# Minibinder design against a Streptomycetaceae GntR-type protein

An arginine on a target helix stood out at this site, accepting the company of three hydrogen-bonding partners from the starting binder: a threonine and two tyrosines. The target was an HTH gntR-type domain-containing protein from Streptomycetaceae, and the binder was a 74-residue minibinder. All structures and binding outcomes described here were computed, and none was measured.

Target sequence: MMSERIDRLVEHIRRVVQDGSWPVGAVLNRTSMQVRFRESEWVVQEAVLILRQQGVLEMRPGVGVRPKQQGRTWRRAECPHLKWVRTATVVRERITAGRYRPGDCIPPARALAAELGAHYQTVRTGLLHLEEEGLLTRSGTRWCVAGAPPARPAPAAAGRRPAT

Starting binder: MSEELEKFSPEQRKVLEKLSPEEFEELMRDPDSVTAQAMLRKYSSLSPEEQARKLREYVSRYAPYAAMARFLSQ

Here is the predicted structure of the unmutated complex.
């Protein structure tokens, strides 16, 4: 049972590497490996050991694992985990999905920090970048989605367009 | 492909044409091109080259994270 899970994970990761769905330069730490592949720390550790011995993955202790790349050394710039970018991405996705609509004020930065498990200053930095991009504007103490709010909500698609 | 461009003015299309194909594809991954529209609207008084530079900066900042996020969501 345990060895079968390890074997299945090894084959799964091999396919992910072979089909190119593991992004170039993307490094997964121990926790991200467990989340992405939905396996325990032990199963991940054993599968990674096998895949390293097979030349499929490479690992840097304290950093993580990535697909083995011929002759390439690890660089600091290949760790793309700016904390505020994650926050900005979440809020942008909520805007594009319609959860926050033009004219809506989004939750205060402290509430977003609590919700996202992020430090307040990280969230604030992400919101400032969204403002620089023109997606948010300041309204008093709140950030609000840029643009004019819809004239009226209609559950039966009315087809009206707001002023441009 | 060219249908995505219909929502942009001729002047905005001139800005978008300054992007590499890879930069353009990454920029258009946003649903309804919301960020591109917001940036082109906000910076419409800048030169086309300066507007393109701001779009390229956005793409370079977010593309690696977006690729990782897509990978992790599988």
């Amino acid at each position: 049972m345990m060895s079968e899970r390890i074997d299945r994970l090894v084959e799964h990761i091999r396919r992910v590497v072979q089909d190119g769905s593991w992004p170039v330069g993307a490094v997964l730490n121990r926790t991200s490996m467990q989340v992405r592949f939905r396996e325990s720390e032990w199963v991940v550790q054993e599968a990674v050991l096998i895949l390293r011995q097979q030349g499929v993955l490479e690992m840097r202790p304290g950093v993580g694992v990535r697909p083995k790349q011929q002759g390439r050394t690890w660089r600091r710039a290949e760790c793309p985990h700016l904390k505020w970018v994650r926050t900005a991405t979440v809020v942008r996705e909520r805007i594009t999905a319609g959860r926050y609509r033009p004219g809506d004020c989004i939750p205060p930065a402290r509430a977003l920090a609590a919700e996202l498990g992020a430090h307040y200053q990280t969230v604030r930095t992400g919101l400032l970048h969204l403002e620089e991009e023109g997606l948010l504007t300041r309204s008093g103490t709140r950030w609000c989605v840029a643009g004019a709010p819809p004239a009226r909500p209609a559950p039966a698609a009315a087809g009206r367009r707001p002023a441009t | 492909m060219s249908e995505e461009l219909e929502k942009f003015s001729p002047e905005q299309r001139k800005v978008l044409e300054k992007l590499s194909p890879e930069e353009f594809e990454e920029l258009m991954r946003d649903p309804d091109s919301v960020t591109a529209q917001a940036m082109l609207r906000k910076y419409s008084s800048l030169s086309p080259e300066e507007q393109a530079r701001k779009l390229r900066e956005y793409v370079s900042r977010y593309a690696p994270y977006a690729a990782m996020a897509r990978f992790l969501s599988q």

At the start, binder helix 4 lay against that arginine, Arg92, and the target stretch from Glu131 to Leu135. Binder helix 5 ran past target Trp84 and Val85 to a largely nonpolar patch around Trp22, Pro23 and Leu28. Each round mutated the best design so far, and mutations were carried forward only where stated.

Round 1. Mutating binder Phe71 to Trp decreased predicted affinity. Phenylalanine had packed against target Val16, Ser21, Trp22, Pro23, Leu28 and Arg36. Tryptophan reached Phe37 but lost Ser21 and a backbone hydrogen bond to Arg36. Binder Tyr62 also lost its hydrogen bond to target Arg92, suggesting that the larger ring disturbed the seating of helix 5.

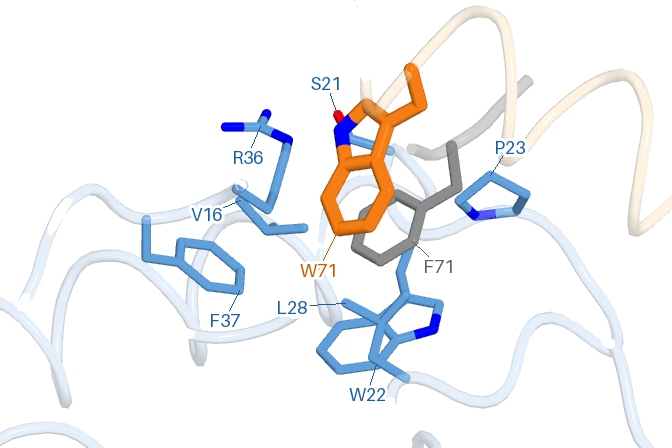
Phe71 to Trp, with the old side chain gray, the new one orange, and target residues including Trp22, Leu28 and Arg36 blue. In every panel, a dashed line is a polar contact in that particular model; only those that persist from model to model count as bonds in the text.

Round 2. With binder Asp30 changed to Trp, the design ranked lower. The loop aspartate had only grazed target Arg92, and the variant could not be placed reliably. A small acidic group may have suited the neighbourhood of that arginine better than a bulky ring.

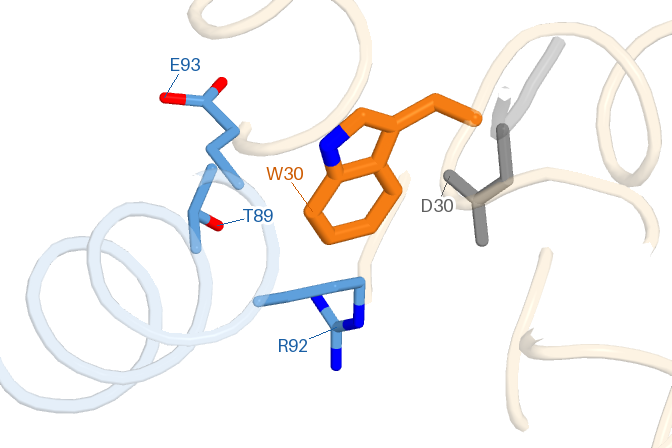
Asp30 to Trp, laid onto the earlier pose, near target Thr89, Arg92 and Glu93.

Round 3. Binder Tyr43 to Lys gave a far poorer predicted binder. The tyrosine, on helix 4, had hydrogen-bonded to the backbone of target Glu132. Although lysine offered a charge complementary to the glutamate, no dependable binding arrangement emerged.

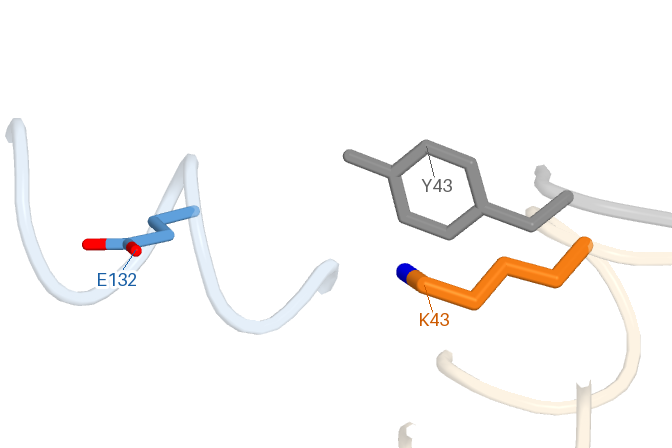
Tyr43 to Lys beside target Glu132.

Round 4. Changing binder Tyr43 to Ile sharply decreased predicted affinity. An isoleucine side chain could not make the hydrogen bond to the target Glu132 backbone, and the binder's placement was again uncertain. Together with the lysine result, this suggested a need for tyrosine's rigid reach and polar tip.

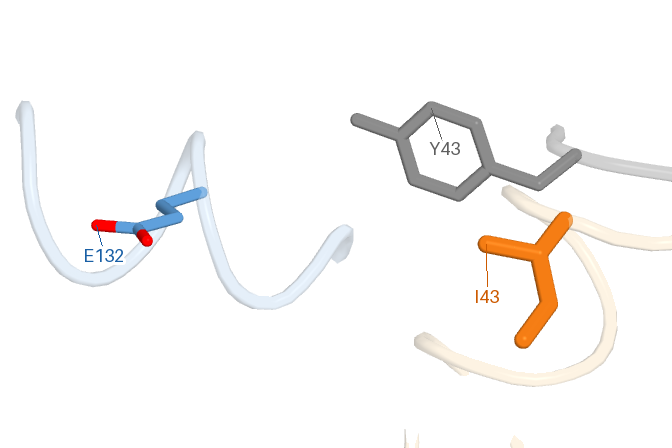
Tyr43 to Ile beside target Glu132.

Round 5. Binder Val34 to Ile and Ala69 to Trp together increased predicted affinity, and both were carried forward. Valine had touched target Thr96, whereas isoleucine lay against Arg92, Ile95 and Leu135. Alanine had lacked a consistent partner, whereas tryptophan covered target Arg86 and Thr89. Binder Tyr62 also traded target Val85 and Ala88 for Trp84 and His129. Both larger side chains plausibly buried more surface, but their contributions were not separated.

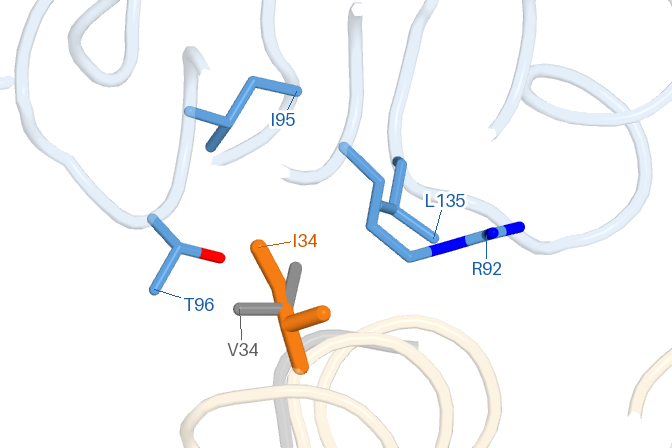
Val34 to Ile, with the old binder laid onto the new pose, among target Arg92, Ile95, Thr96 and Leu135.

Round 6. The pairing of binder Asp30 to Leu with Ala38 to Asn ranked far lower. Asp30 had sat at the edge of target Arg92, and Ala38 had rested on target Gly134 and Leu135. The variant had no trustworthy pose, so contacts could not apportion the loss.

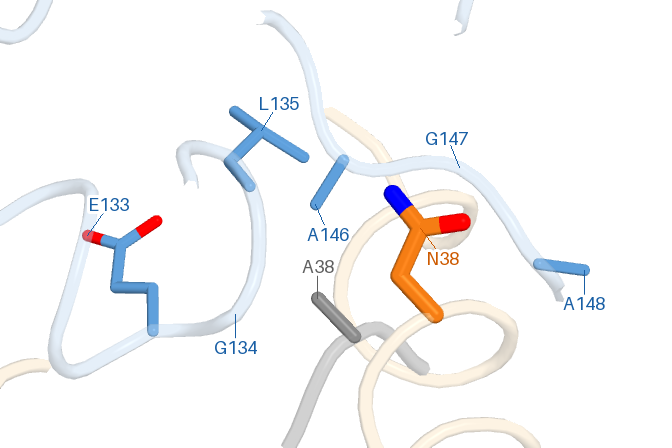
Ala38 to Asn near target Gly134, Leu135 and Ala146.

Round 7. Binder Ala67 to Leu, combined with Leu72 to Glu, made a much poorer predicted binder. Ala67 had brushed target Pro23, while Leu72 had packed against target Leu28. Putting a charge against that nonpolar residue may have been costly, but the complex was too uncertain to single out either mutation.

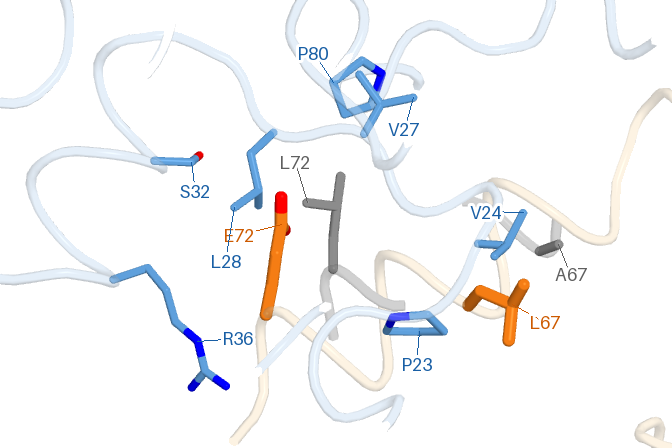
Leu72 to Glu and Ala67 to Leu with target Pro23, Leu28 and Arg36.

Round 8. When binder Tyr62 and Arg70 were both mutated to Ser, predicted affinity decreased steeply. Tyr62 had lain against target Trp84 and His129, and Arg70 against target Thr89 and Glu93, near the like charge of Arg92. Neither serine held a steady contact. The binder shifted and its Trp69 left target Arg86 and Thr89, so lost packing probably outweighed any relief of repulsion.

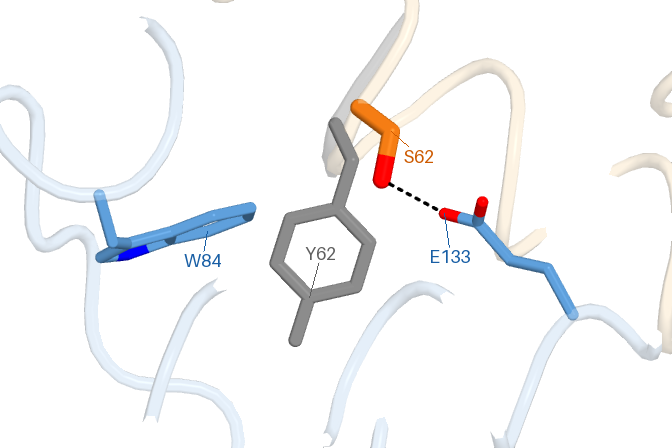
Tyr62 to Ser, with the old binder laid onto the new pose, near target Trp84 and Glu133.

Round 9. Binder Met68 to Leu ranked lower. Leucine kept methionine's contact with target Leu28 and added Ala26, but binder Tyr62 lost target His129. The branched side chain may have fitted less easily, though the contacts offered no clear explanation.

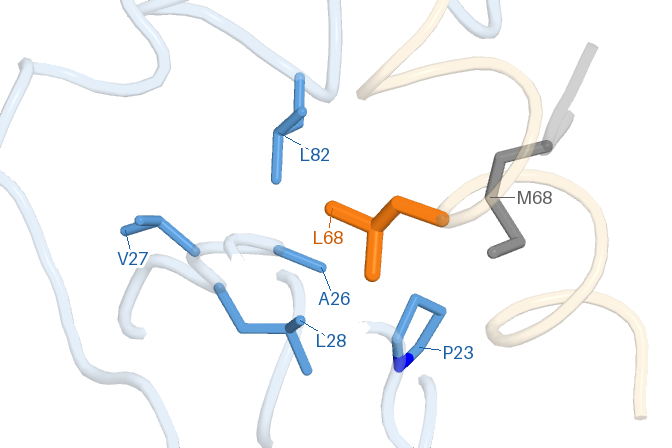
Met68 to Leu, with the old binder laid onto the new pose, near target Ala26 and Leu28.

Round 10. Mutating binder Ala67 to Ser left predicted affinity about the same, and alanine was retained. Serine sat more closely against target Pro23, which alanine had only skimmed. Either small side chain appeared acceptable there.

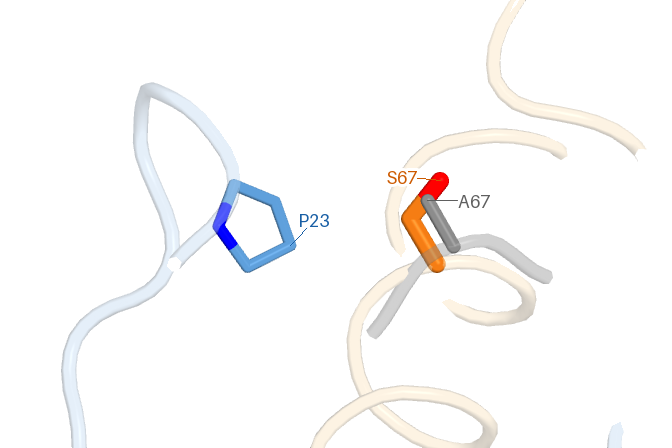
Ala67 to Ser beside target Pro23.

Round 11. With binder Tyr43 to Val and Phe71 to Tyr, the design ranked far lower. Tyr43 had been hydrogen-bonding to both the backbone and side chain of target Glu132, and Phe71 had occupied the patch around target Trp22. No reliable pose was found. The loss matched the earlier Tyr43 replacements, leaving the effect of a hydroxyl at position 71 unresolved.

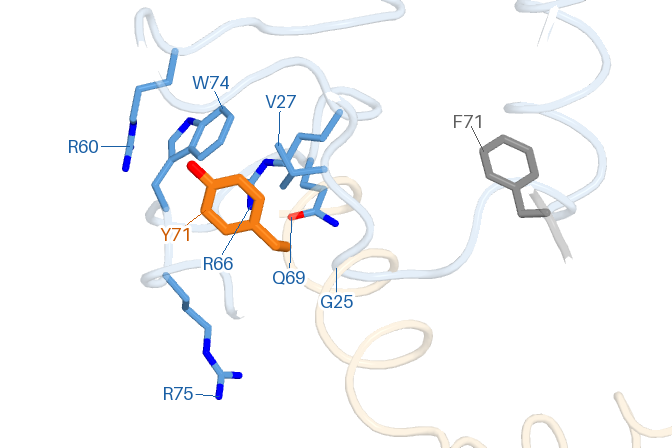
Phe71 to Tyr, laid onto the earlier pose, with target Gly25, Val27, Trp74 and Arg75.

Round 12. Binder Ala66 to Tyr produced a better predicted binder and was kept. Alanine had scarcely reached the target, whereas tyrosine packed against target Val85, Ala88, Arg92 and Glu133 and hydrogen-bonded to that glutamate. Target Arg92 also gained a salt bridge with binder Asp30 and a hydrogen bond with binder Tyr58. The ring apparently filled vacant space while giving its hydroxyl a partner.

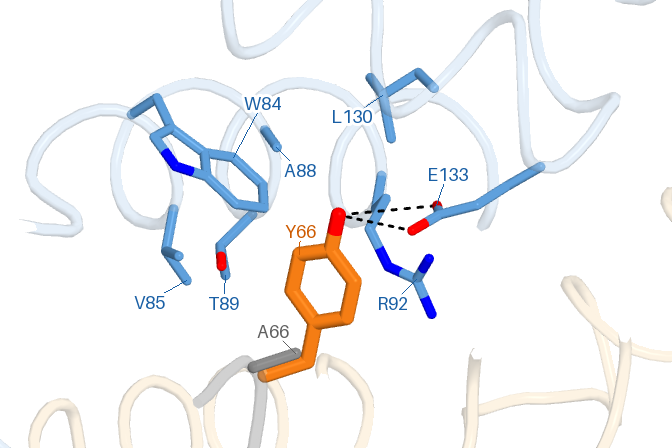
Ala66 to Tyr among target Val85, Ala88, Arg92 and Glu133.

Round 13. Binder Tyr66 to Phe, together with Phe71 to Trp, greatly decreased predicted affinity. Lacking the hydroxyl, Phe66 lost the bond to target Glu133 and touched only Thr89. Trp71 again reached target Phe37 and lost the backbone bond to Arg36. Salt bridges to target Arg92 and Glu132 also disappeared. Trp71 alone had cost less in an earlier design, suggesting that both mutations contributed.

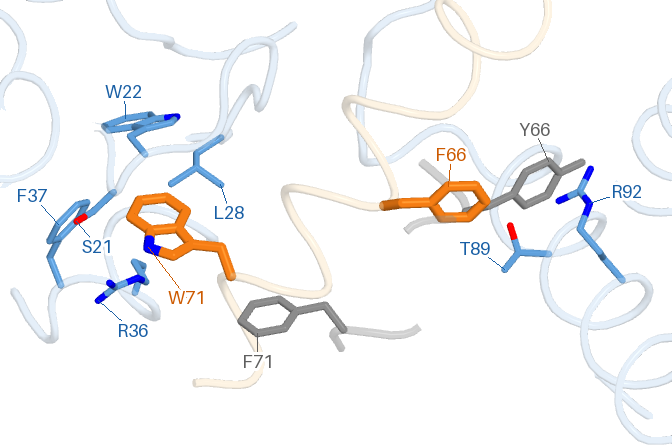
Phe71 to Trp and Tyr66 to Phe, with the old binder laid onto the new pose, near target Trp22, Phe37, Thr89 and Arg92.

Round 14. Changing binder Leu72 to His gave a poorer predicted binder. Leucine had rested on target Leu28, while histidine merely grazed Arg36, and neighbouring binder Phe71 lost target Val16. The more polar ring seemed a weaker match for this greasy surface.

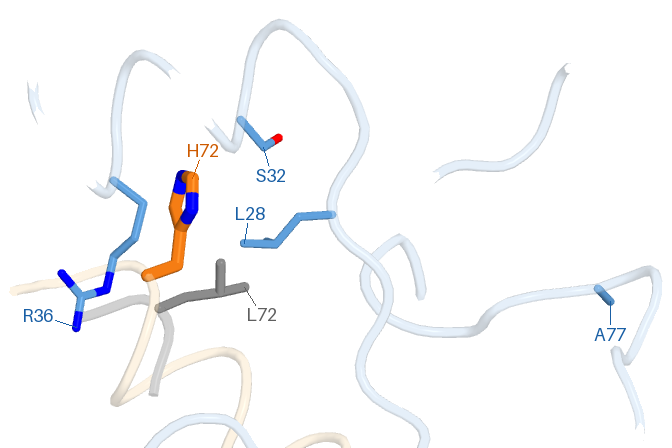
Leu72 to His near target Leu28, Ser32 and Arg36.

Round 15. Binder Pro64 to Ser ranked far lower. Proline had packed against target Arg75, whereas serine made only glancing contact with Val24, and binder Tyr58 lost its hydrogen bond to target Arg92. Proline may have both supplied packing and set the local shape of helix 5.

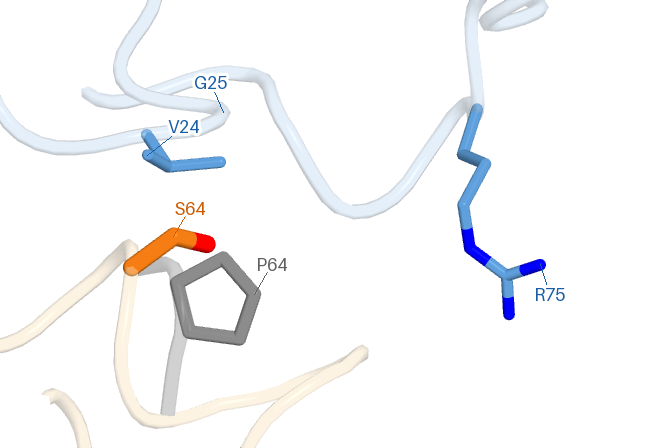
Pro64 to Ser with target Val24, Gly25 and Arg75.

Round 16. Binder Ala38 to Asn, this time alone, decreased predicted affinity sharply. Asparagine kept alanine's contact with target Gly134 but lost Leu135. Hydrogen bonds from binder Met39 to the target Glu133 backbone, and from binder Tyr43 to the target Glu132 side chain, were also lost. The amide probably fitted poorly against this loop and unsettled helix 4.

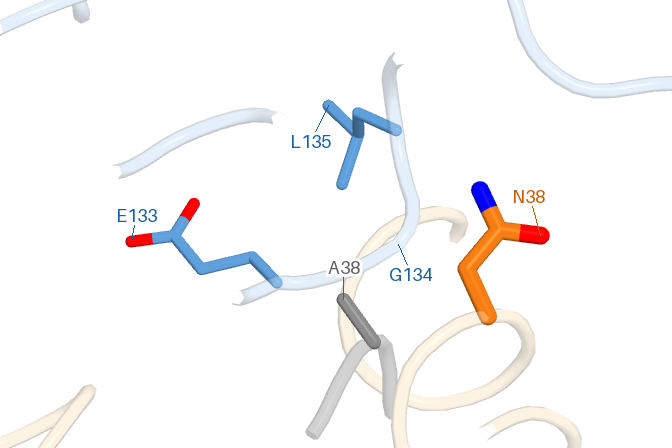
Ala38 to Asn beside target Glu133, Gly134 and Leu135.

Round 17. Combining binder Ala67 to Leu with Met68 to Arg yielded a far poorer predicted binder. Ala67 had touched target Pro23, and Met68 had by then settled against target Ala26, Arg75, Arg76 and Ala77. Neither replacement kept a stable contact, and the binder moved. Repulsion between arginines and crowding by leucine were both possible causes.

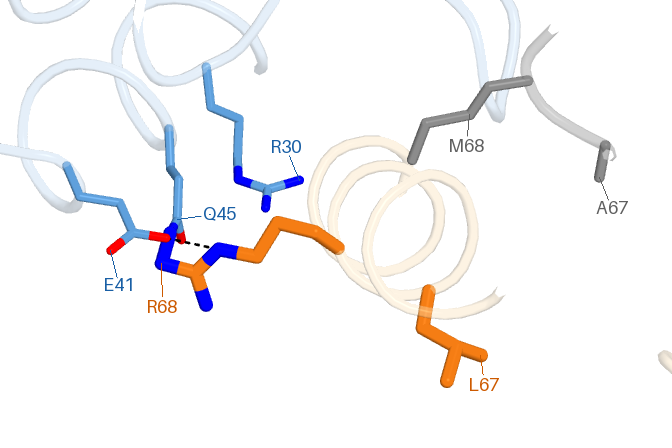
Met68 to Arg and Ala67 to Leu, with the old binder laid onto the new pose, and target Arg30, Glu41 and Gln45.

Round 18. With binder Tyr62 and Arg70 both changed to Glu, the design ranked lower. Glu62 hydrogen-bonded to target His129, but gave up tyrosine's packing on Trp84 and sat near the like charge of Glu133. Glu70 removed a positive charge near target Arg92 yet found no lasting partner. The pair seemingly exchanged one repulsion for another while losing aromatic packing.

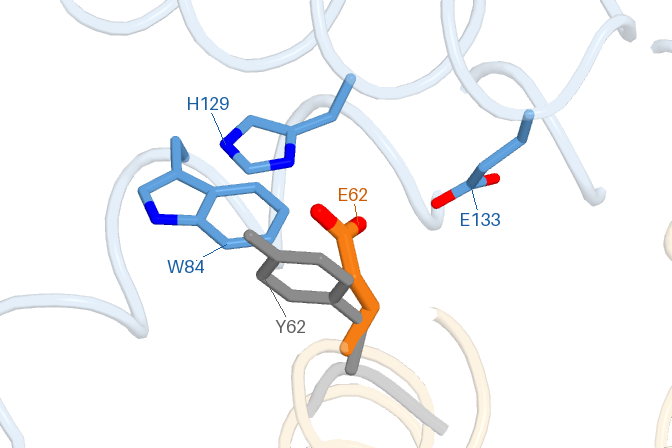
Tyr62 to Glu among target Trp84, His129 and Glu133.

Round 19. Mutating binder Ala38 to His increased predicted affinity, and the mutation was kept. Histidine preserved alanine's packing on target Gly134 and Leu135, reached Ala146 and hydrogen-bonded to the Gly134 backbone. Binder Met39 lost its backbone bond to target Glu133, as it had with asparagine, but here the ring's added contacts probably more than compensated.

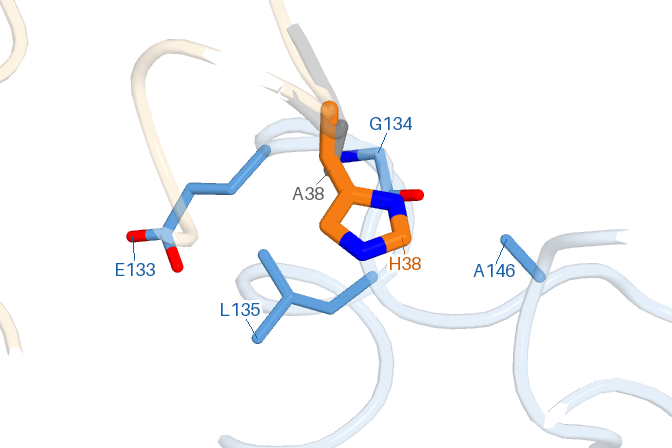
Ala38 to His with target Glu133, Gly134, Leu135 and Ala146.

The best design overall carried Val34 to Ile, Ala38 to His, Ala66 to Tyr and Ala69 to Trp. It ranked far higher than the start, and its interface was predicted with confidence.

Final binder: MSEELEKFSPEQRKVLEKLSPEEFEELMRDPDSITAQHMLRKYSSLSPEEQARKLREYVSRYAPYYAMWRFLSQ

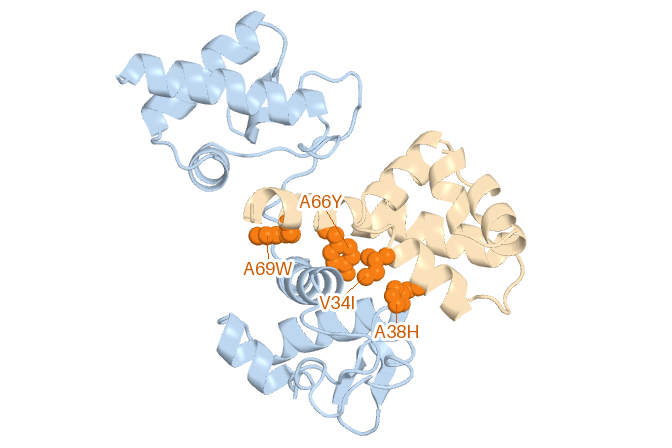
The whole final complex, with the target pale blue, the binder pale orange and side chains that differ from the start as orange spheres.

In and just before binder helix 4, the predictions favored Asp30 beside target Arg92, His38 against the target's Gly134 loop, and Tyr43 bonded to target Glu132. On helix 5 they favored aromatic residues: Tyr62 against target Trp84 and His129, Tyr66 reaching target Glu133, and Phe71 in the patch around target Trp22. Nonpolar binder Pro64, Met68 and Leu72 supported these, and position 67 accepted alanine or serine. The larger hydrophobic residues Ile34 and Trp69 were favored as a pair.

The predictions disfavored replacing binder Tyr43 or Pro64, as well as tryptophan at 30 or 71, asparagine at 38, leucine at 68 and histidine at 72. Charges at 62, 68 and 72 also fared poorly, though each was tested only alongside another mutation. Overall, they favored enlarging selected small residues where the new side chain added packing, ideally with a hydrogen bond, while leaving the established aromatic contacts in place.